Tuning a minibinder against a Bacteroidia response regulator

The target is a DNA-binding response regulator from Bacteroidia, possibly just one domain of it: MARSTILIAENSCIIRKGLRSILQNLENSEVIQLIDDKEDVCKIVTKSKPDILIINPNMLPGDCLDVKKELFATNKLSLVLISDKKNIEKELKADAYINYSDGQNAILDKLQEILNKKNKSVHADKSSETISSREKNILKHIALGLTNKEIADQLFISIHTVVTHRKNITQKLGIKSVSGLTVYAILHNLISMDEVK

The starting design is an 89-residue minibinder: SRRLLERFKRQAYREPAGAVLRGRFYLLYFARTDEELFREAAEWLAAFSREQAEYGRGLSRRQRREFRQMARVAQHLLRQLEAEEAAAQ

Predicted structure:
Amino acid sequence: MARSTILIAENSCIIRKGLRSILQNLENSEVIQLIDDKEDVCKIVTKSKPDILIINPNMLPGDCLDVKKELFATNKLSLVLISDKKNIEKELKADAYINYSDGQNAILDKLQEILNKKNKSVHADKSSETISSREKNILKHIALGLTNKEIADQLFISIHTVVTHRKNITQKLGIKSVSGLTVYAILHNLISMDEVK
Amino acid sequence: SRRLLERFKRQAYREPAGAVLRGRFYLLYFARTDEELFREAAEWLAAFSREQAEYGRGLSRRQRREFRQMARVAQHLLRQLEAEEAAAQ
């Protein structure tokens, strides 16, 4: 029985605790983390890959119209905005909208609808978008600037095998350039900015 | 897409403290969608980051270090693009 994972990002301690308490009544789900610092949001979402992100828009960077594409580069994440602002749906695209004034049942109904939609779309796409541990290791060396020959020598594999892994990484990530792969590696903590010359 | 790059630039001036993190996300997005905009974003970010590291007001020592790192990373990305273009010749 796979449980849907939920992240909550909200500055207000009272709102975070209240929302977590309400969500204890949500079936087949688990709140895996609470985030109170907007500088942590992108890192934590990328690392934990939750099914649902409930976030106050004031914790999002910039003026984004399509948060899932512009910030997280994914359509698998269900985005739920929580705020006290009126008409936020006219300003920012999301899968659901919770107002601070919503009652417990309204909040649960909105989230249950999201969970029901996710179950229906499970049959639509099962593409393997996660890269393997071997592919991550190769990607790290690519980002550090090693040639295919240098990677092959360090990992004790053939150059042909390196080329095959690079092709698979490019295909899985939708990134064709070495420079794009470098940005991906930094953003996903496979290397640090300090390791880049 | 060019609209997204201009939005990023405006936001970077309004809130410099978050520009390094936002810049990395925009670079990743353009790496998947538009290589010319990726190059433009990297060039702009290199210049903007150097400016903030040397002359930015109200930045902590950590923030200045992050801008120096971002400038170095952006230049590295540009060198990788140049090398790939040269190899395609």

The site centres on a largely helical stretch of the target, from Leu173 to Lys197, where hydrophobic Val183, Leu187 and Met193 lie alongside polar Ser179 and Thr182. The binder covers it mainly with helices 2 and 4. All structures here are predictions, and the verdicts on binding come from scoring their interfaces, not from experiments. Each variant is made from the running best and compared with it.

1. What does p.Arg7Met + p.Gln80Thr do to the starting design? Prediction: the pair is tolerated, scoring about level, and the starting design stays. In helix 1, Met7 gives up arginine's hydrogen bond to the backbone of target Asp63. In helix 4, Thr80 still touches target Val178 but loses the hydrogen bond to Thr182. New hydrogen bonds elsewhere, to target Ser179 and Val196, may compensate.

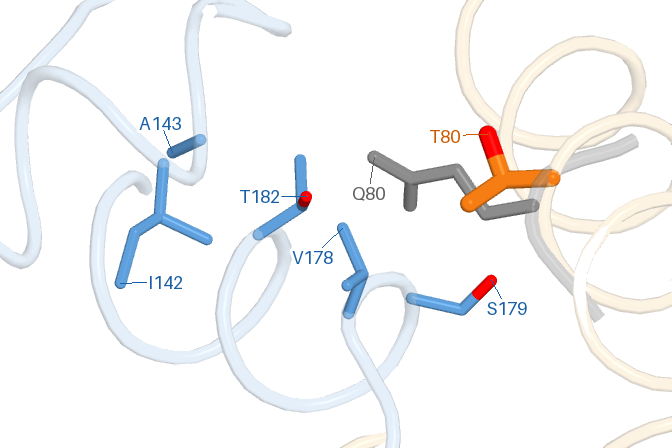
The p.Gln80Thr mutation, with the old side chain gray, the new one orange, and target residues including Val178 and Thr182 blue. Each close-up shows one of several predicted models, with close polar atoms joined by dashes; the description keeps to bonds found in a majority of the models.

2. How does p.Arg72Gln + p.Leu77Met fare in helix 4? Prediction: it scores below the running best and is dropped. Met77 meets the same target residues as leucine (Ser179, Thr182 and Val183), while position 72 only grazes the target before and after. Binder Gln69 loses its hydrogen bond to target Asp194, a possible cost that cannot be assigned to either mutation.

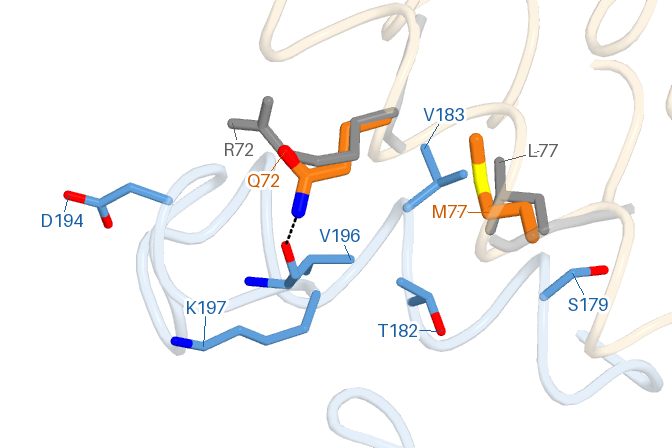
The p.Arg72Gln + p.Leu77Met pair with target Ser179, Val183, Asp194 and Val196.

3. What about aromatic rings in helix 2, with p.Arg22Phe + p.Leu28Tyr? Prediction: the pair is expected to hurt and is set aside. Phe22 loses arginine's contact with target Pro61. Tyr28 keeps target Tyr184 and Leu187 and adds Ile175 and Val183, but binder Arg32 no longer hydrogen bonds to the backbone of target Leu173. The larger ring may disturb this neighbour.

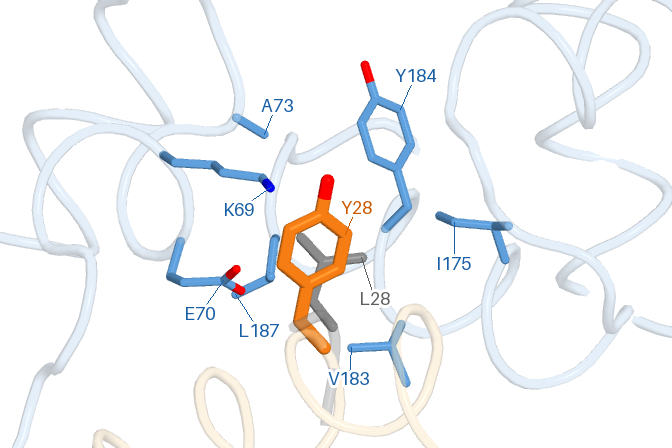
The p.Leu28Tyr mutation among target Ile175, Val183, Tyr184 and Leu187.

4. Where does p.Glu66Arg + p.Gln80His land? Prediction: it scores below the running best, which stands. Binder position 66 merely brushes target Met193 with either charge. His80 retains target Val178 but loses the packing against Ser179 and the hydrogen bond to Thr182. The tolerated Thr80 variant loses these too, so they do not explain the decline by themselves.

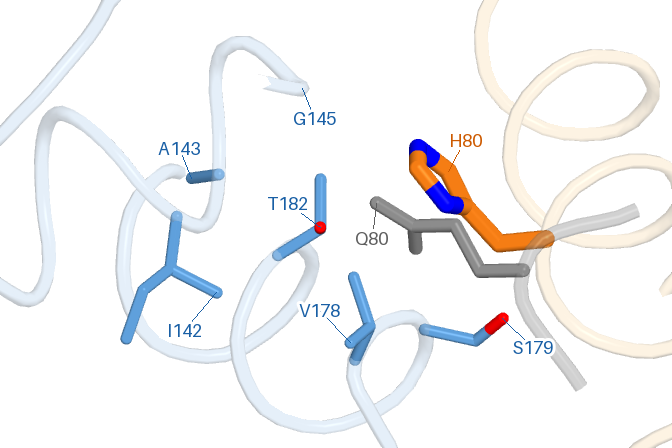
The p.Gln80His mutation beside target Val178, Ser179 and Thr182.

5. What happens with p.His76Tyr alone? Prediction: it is expected to help, and it becomes the running best. Histidine at this helix 4 position rests against target Val196. Tyrosine keeps that contact, adds Thr182 and Lys197, and hydrogen bonds to the target backbone at Ala143 and Gly145. Its ring probably supplies packing while holding the hydroxyl where histidine cannot reach.

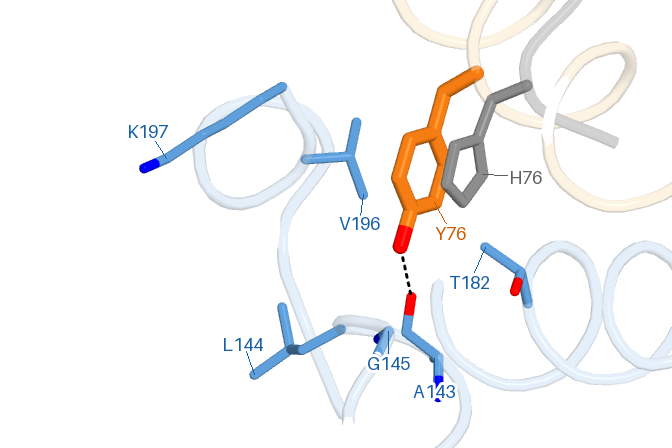
The p.His76Tyr mutation with target Ala143, Gly145, Thr182 and Val196.

6. How does p.Tyr29Lys + p.Gln80Tyr compare? Prediction: it scores far below the running best and is discarded. Beforehand, Tyr29 in helix 2 lies against target Glu70, and binder Gln80 hydrogen bonds to target Ala143 and Thr182. The variant cannot be placed reliably on the target, so its contacts are unknown. Crowding by a ring at position 80 is only a guess.

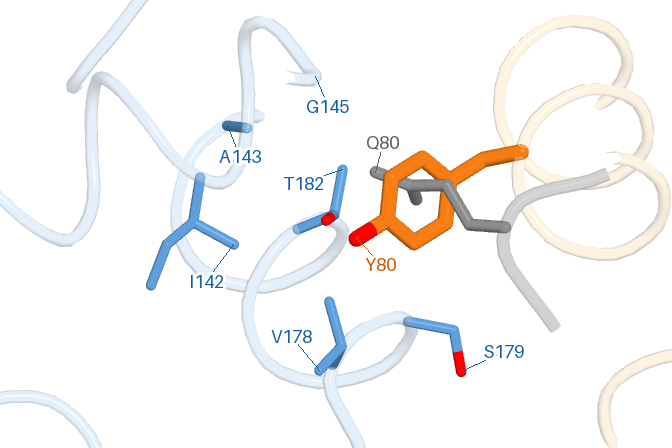
The p.Gln80Tyr mutation with target Ala143, Val178 and Thr182.

7. What follows from p.Tyr76Arg + p.Leu77Val? Prediction: the pair is severely damaging and is not kept. Arg76 still hydrogen bonds to the target backbone, now at Ala143 and Leu144, but stops packing against Thr182 and Lys197. The shorter Val77 keeps target Ser179 while losing Thr182 and Val183, and the binder shifts. Backbone hydrogen bonds seem insufficient without the surrounding packing.

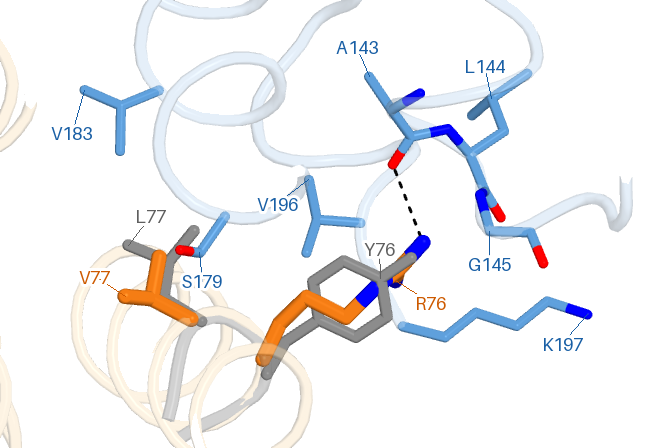
The p.Tyr76Arg + p.Leu77Val pair near target Ala143, Leu144 and Ser179, with the old binder superimposed on the new pose.

8. What is the effect of p.Arg22Lys + p.Phe25Ile? Prediction: it is tolerated without a gain, so the running best is unchanged. Lys22 lets go of target Pro61. Where Phe25 touches target Cys42, Leu71, Phe72 and Leu187, isoleucine keeps only Leu187. This suggests that the other contacts made by this part of helix 2 contribute little.

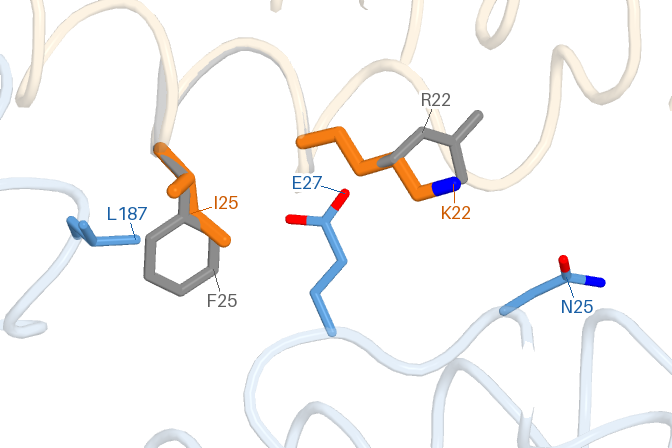
The p.Arg22Lys + p.Phe25Ile pair with target Asn25, Glu27 and Leu187, the old binder overlaid on the new pose.

9. How does helix 2 respond to p.Arg24Leu? Prediction: the mutation is expected to hurt badly, and the variant is dropped. Arg24 lies against target Leu187 and Met193, whereas leucine here finds no lasting partner. The binder moves, bringing its Phe25 onto target Ile186 and its Tyr29 onto target Tyr184 and Leu187. The penalty may reflect this rearrangement in this particular sequence.

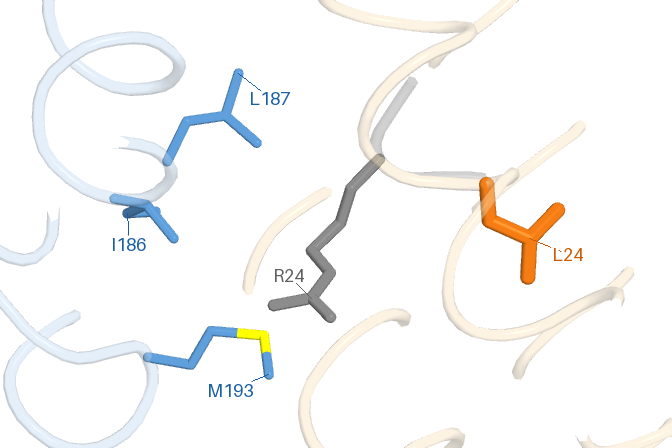
The p.Arg24Leu mutation with target Ile186, Leu187 and Met193.

10. What comes of p.Gln11Arg + p.Phe25Met? Prediction: the pair scores above the running best and replaces it. Arg11 in helix 1 just reaches target Asp63, where glutamine has no consistent contact. Met25 keeps target Leu187 and releases Cys42, Leu71 and Phe72 as the binder repositions. Flexible methionine may settle more easily, but Ile25 has the same partner, so the contacts leave the gain unexplained.

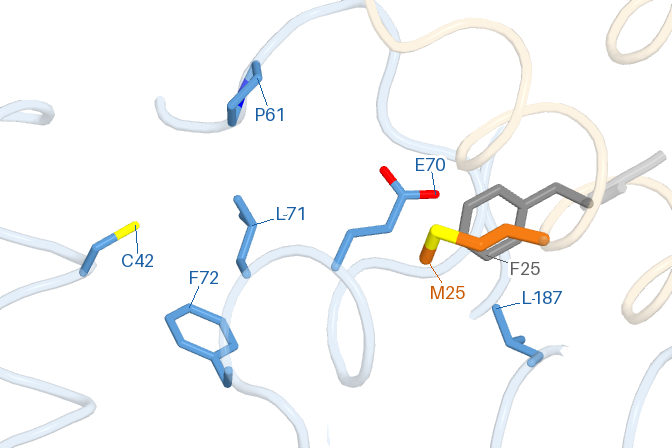
The p.Phe25Met mutation with target Cys42, Leu71, Phe72 and Leu187.

11. What does p.Tyr76Met do? Prediction: it is highly damaging, so tyrosine stays. Methionine holds on to target Val196 but loses Thr182 and the backbone hydrogen bonds to Ala143 and Gly145. Because this mutation comes alone, it argues that hydrophobic character is not enough here, and that the rigid ring with a polar tip matters.

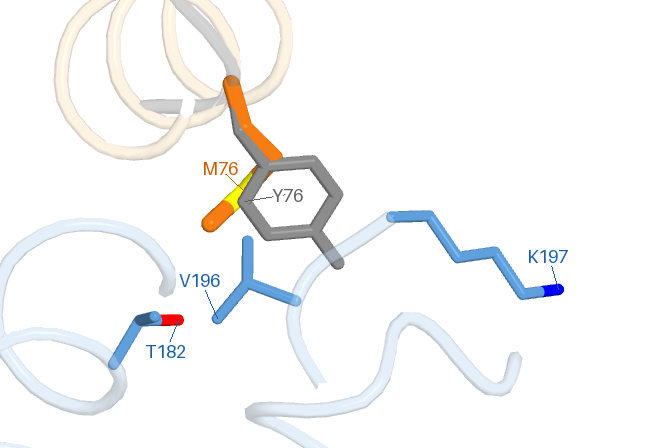
The p.Tyr76Met mutation near target Thr182, Val196 and Lys197, with the old binder aligned to the new pose.

12. How does p.Leu4Val + p.Arg32Leu turn out? Prediction: it scores below the running best and is left behind. Position 4 in helix 1 goes from no stable contact to skimming target Glu70. Leu32 keeps target Ile175 and adds Ala73, but its side chain cannot hydrogen bond to the Leu173 backbone, a plausible cost. The binder also shifts, so that target Glu39 forms a salt bridge with binder Arg11 but sits near the like charge of binder Glu15.

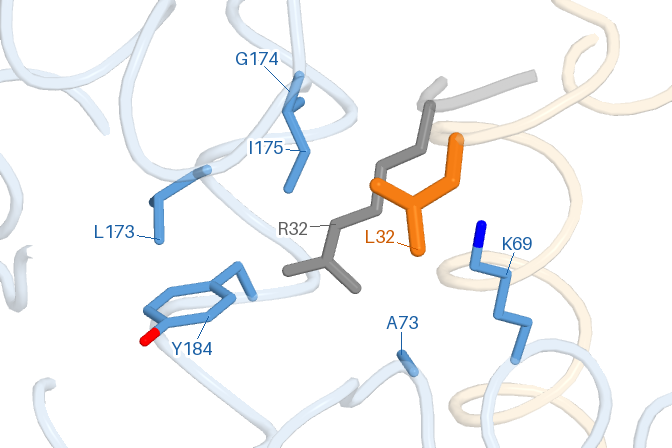
The p.Arg32Leu mutation beside target Ala73, Leu173 and Ile175.

13. And p.Leu28Phe + p.Gln80Phe? Prediction: the pair is expected to hurt greatly and is rejected. In the running best, Leu28 sits against target Ile175 and Tyr184, while Gln80 touches target Val178 and Ser179 and hydrogen bonds to Thr182. No trustworthy arrangement emerges for the variant. Excess bulk would fit the earlier results with rings at both positions, though neither mutation is tested alone.

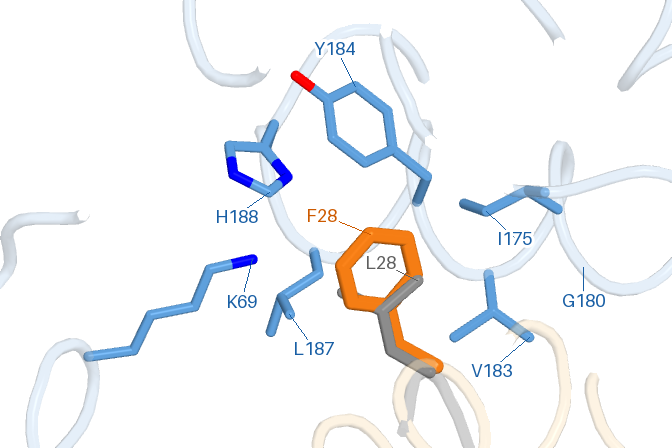
The p.Leu28Phe mutation near target Ile175, Tyr184 and Leu187, with the variant placed on the earlier design's pose.

14. What happens with p.Arg24Leu + p.Glu35Met? Prediction: the pair is strongly advantageous and becomes the running best. Arg24 by now only skims the target, whereas Leu24 settles against target Leu187. In helix 3, Met35 reaches target Ser177, where glutamate has no regular partner. The binder shifts, adding contacts from its Val20 to target Met193 and its Leu28 to target Val183. The contrast with variant 9 suggests that Leu24 depends on context, whether Met35, the inherited Arg11 and Met25, or both.

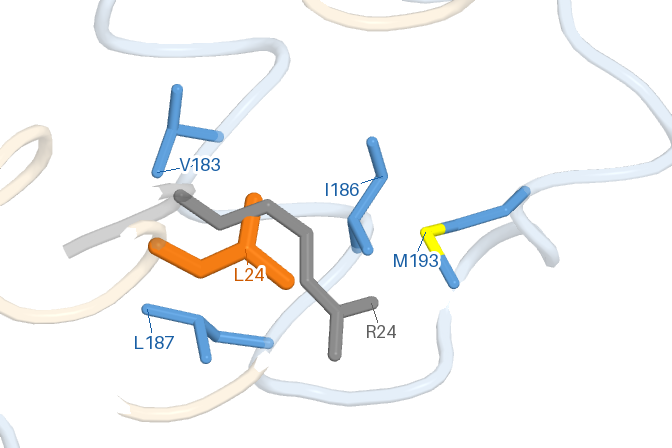
The p.Arg24Leu mutation with target Val183, Ile186, Leu187 and Met193.

15. How does p.Ala31Leu + p.Arg32Gln fare in helix 2? Prediction: it scores far below the running best and is not carried forward. Ala31 lightly touches target Ile175 and Gly180, but the larger leucine makes no persistent contact. Gln32 keeps target Ile175 and loses the hydrogen bond to Leu173. The binder moves, and its Val20, Leu24 and Leu27 lose their packing, which suggests a disturbance along the helix.

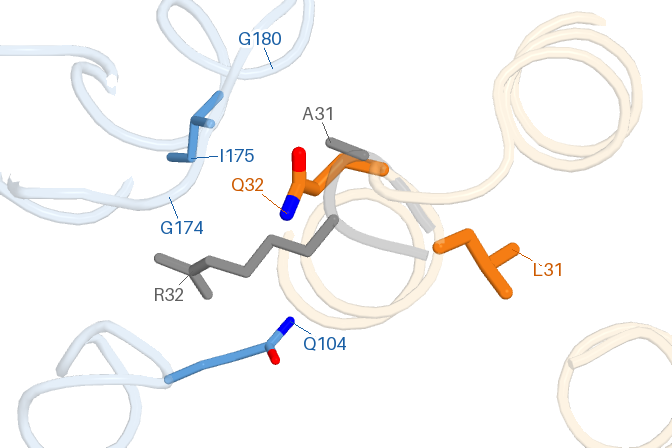
The p.Ala31Leu + p.Arg32Gln pair near target Gly174, Ile175 and Gly180, with the old binder superimposed on the new pose.

The overall best is variant 14, which carries p.Gln11Arg + p.Arg24Leu + p.Phe25Met + p.Glu35Met + p.His76Tyr. It scores far above the starting design, and its interface is predicted with confidence.

Its sequence is: SRRLLERFKRRAYREPAGAVLRGLMYLLYFARTDMELFREAAEWLAAFSREQAEYGRGLSRRQRREFRQMARVAQYLLRQLEAEEAAAQ

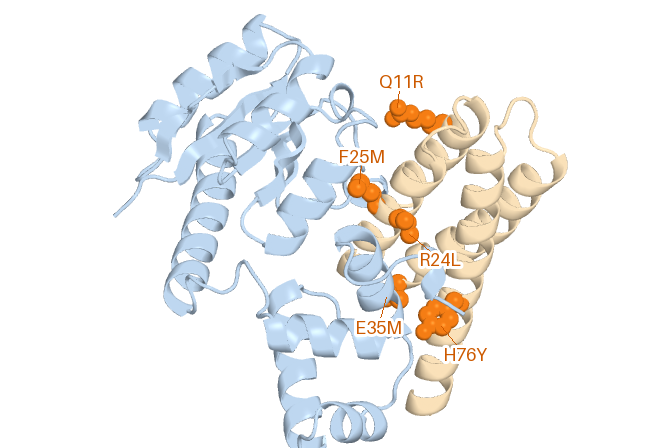
The whole final complex, with the target pale blue, the binder pale orange and the side chains that differ from the start as orange spheres.

What does this target want from a binder? The predictions favor a hydrophobic face over target Val183, Tyr184, Ile186, Leu187 and Met193. Binder Val20, Leu24, Met25, Leu27 and Leu28 supply it from helix 2, joined by Phe38, Val73 and Leu77. Position 25 needs no ring, and Leu24 is best kept with Met35, Arg11 and Met25, the only setting in which it scores well.

Around that face, the predictions favor side chains that reach the target's backbone. The clearest case is binder Tyr76, which combines packing with hydrogen bonds to target Ala143 and Gly145. Binder Arg32, reaching target Leu173, also looks worth keeping, although that evidence comes from paired mutations. In the final model, binder Gln69 and Arg72 add polar contacts with target Asp194.

The predictions argue against replacing binder Tyr76 and, less certainly, against changing Arg32 or Leu77. They also favor leucine at binder position 28 and a modest polar side chain, glutamine or threonine, at 80: every variant with a ring at either position scores below its parent.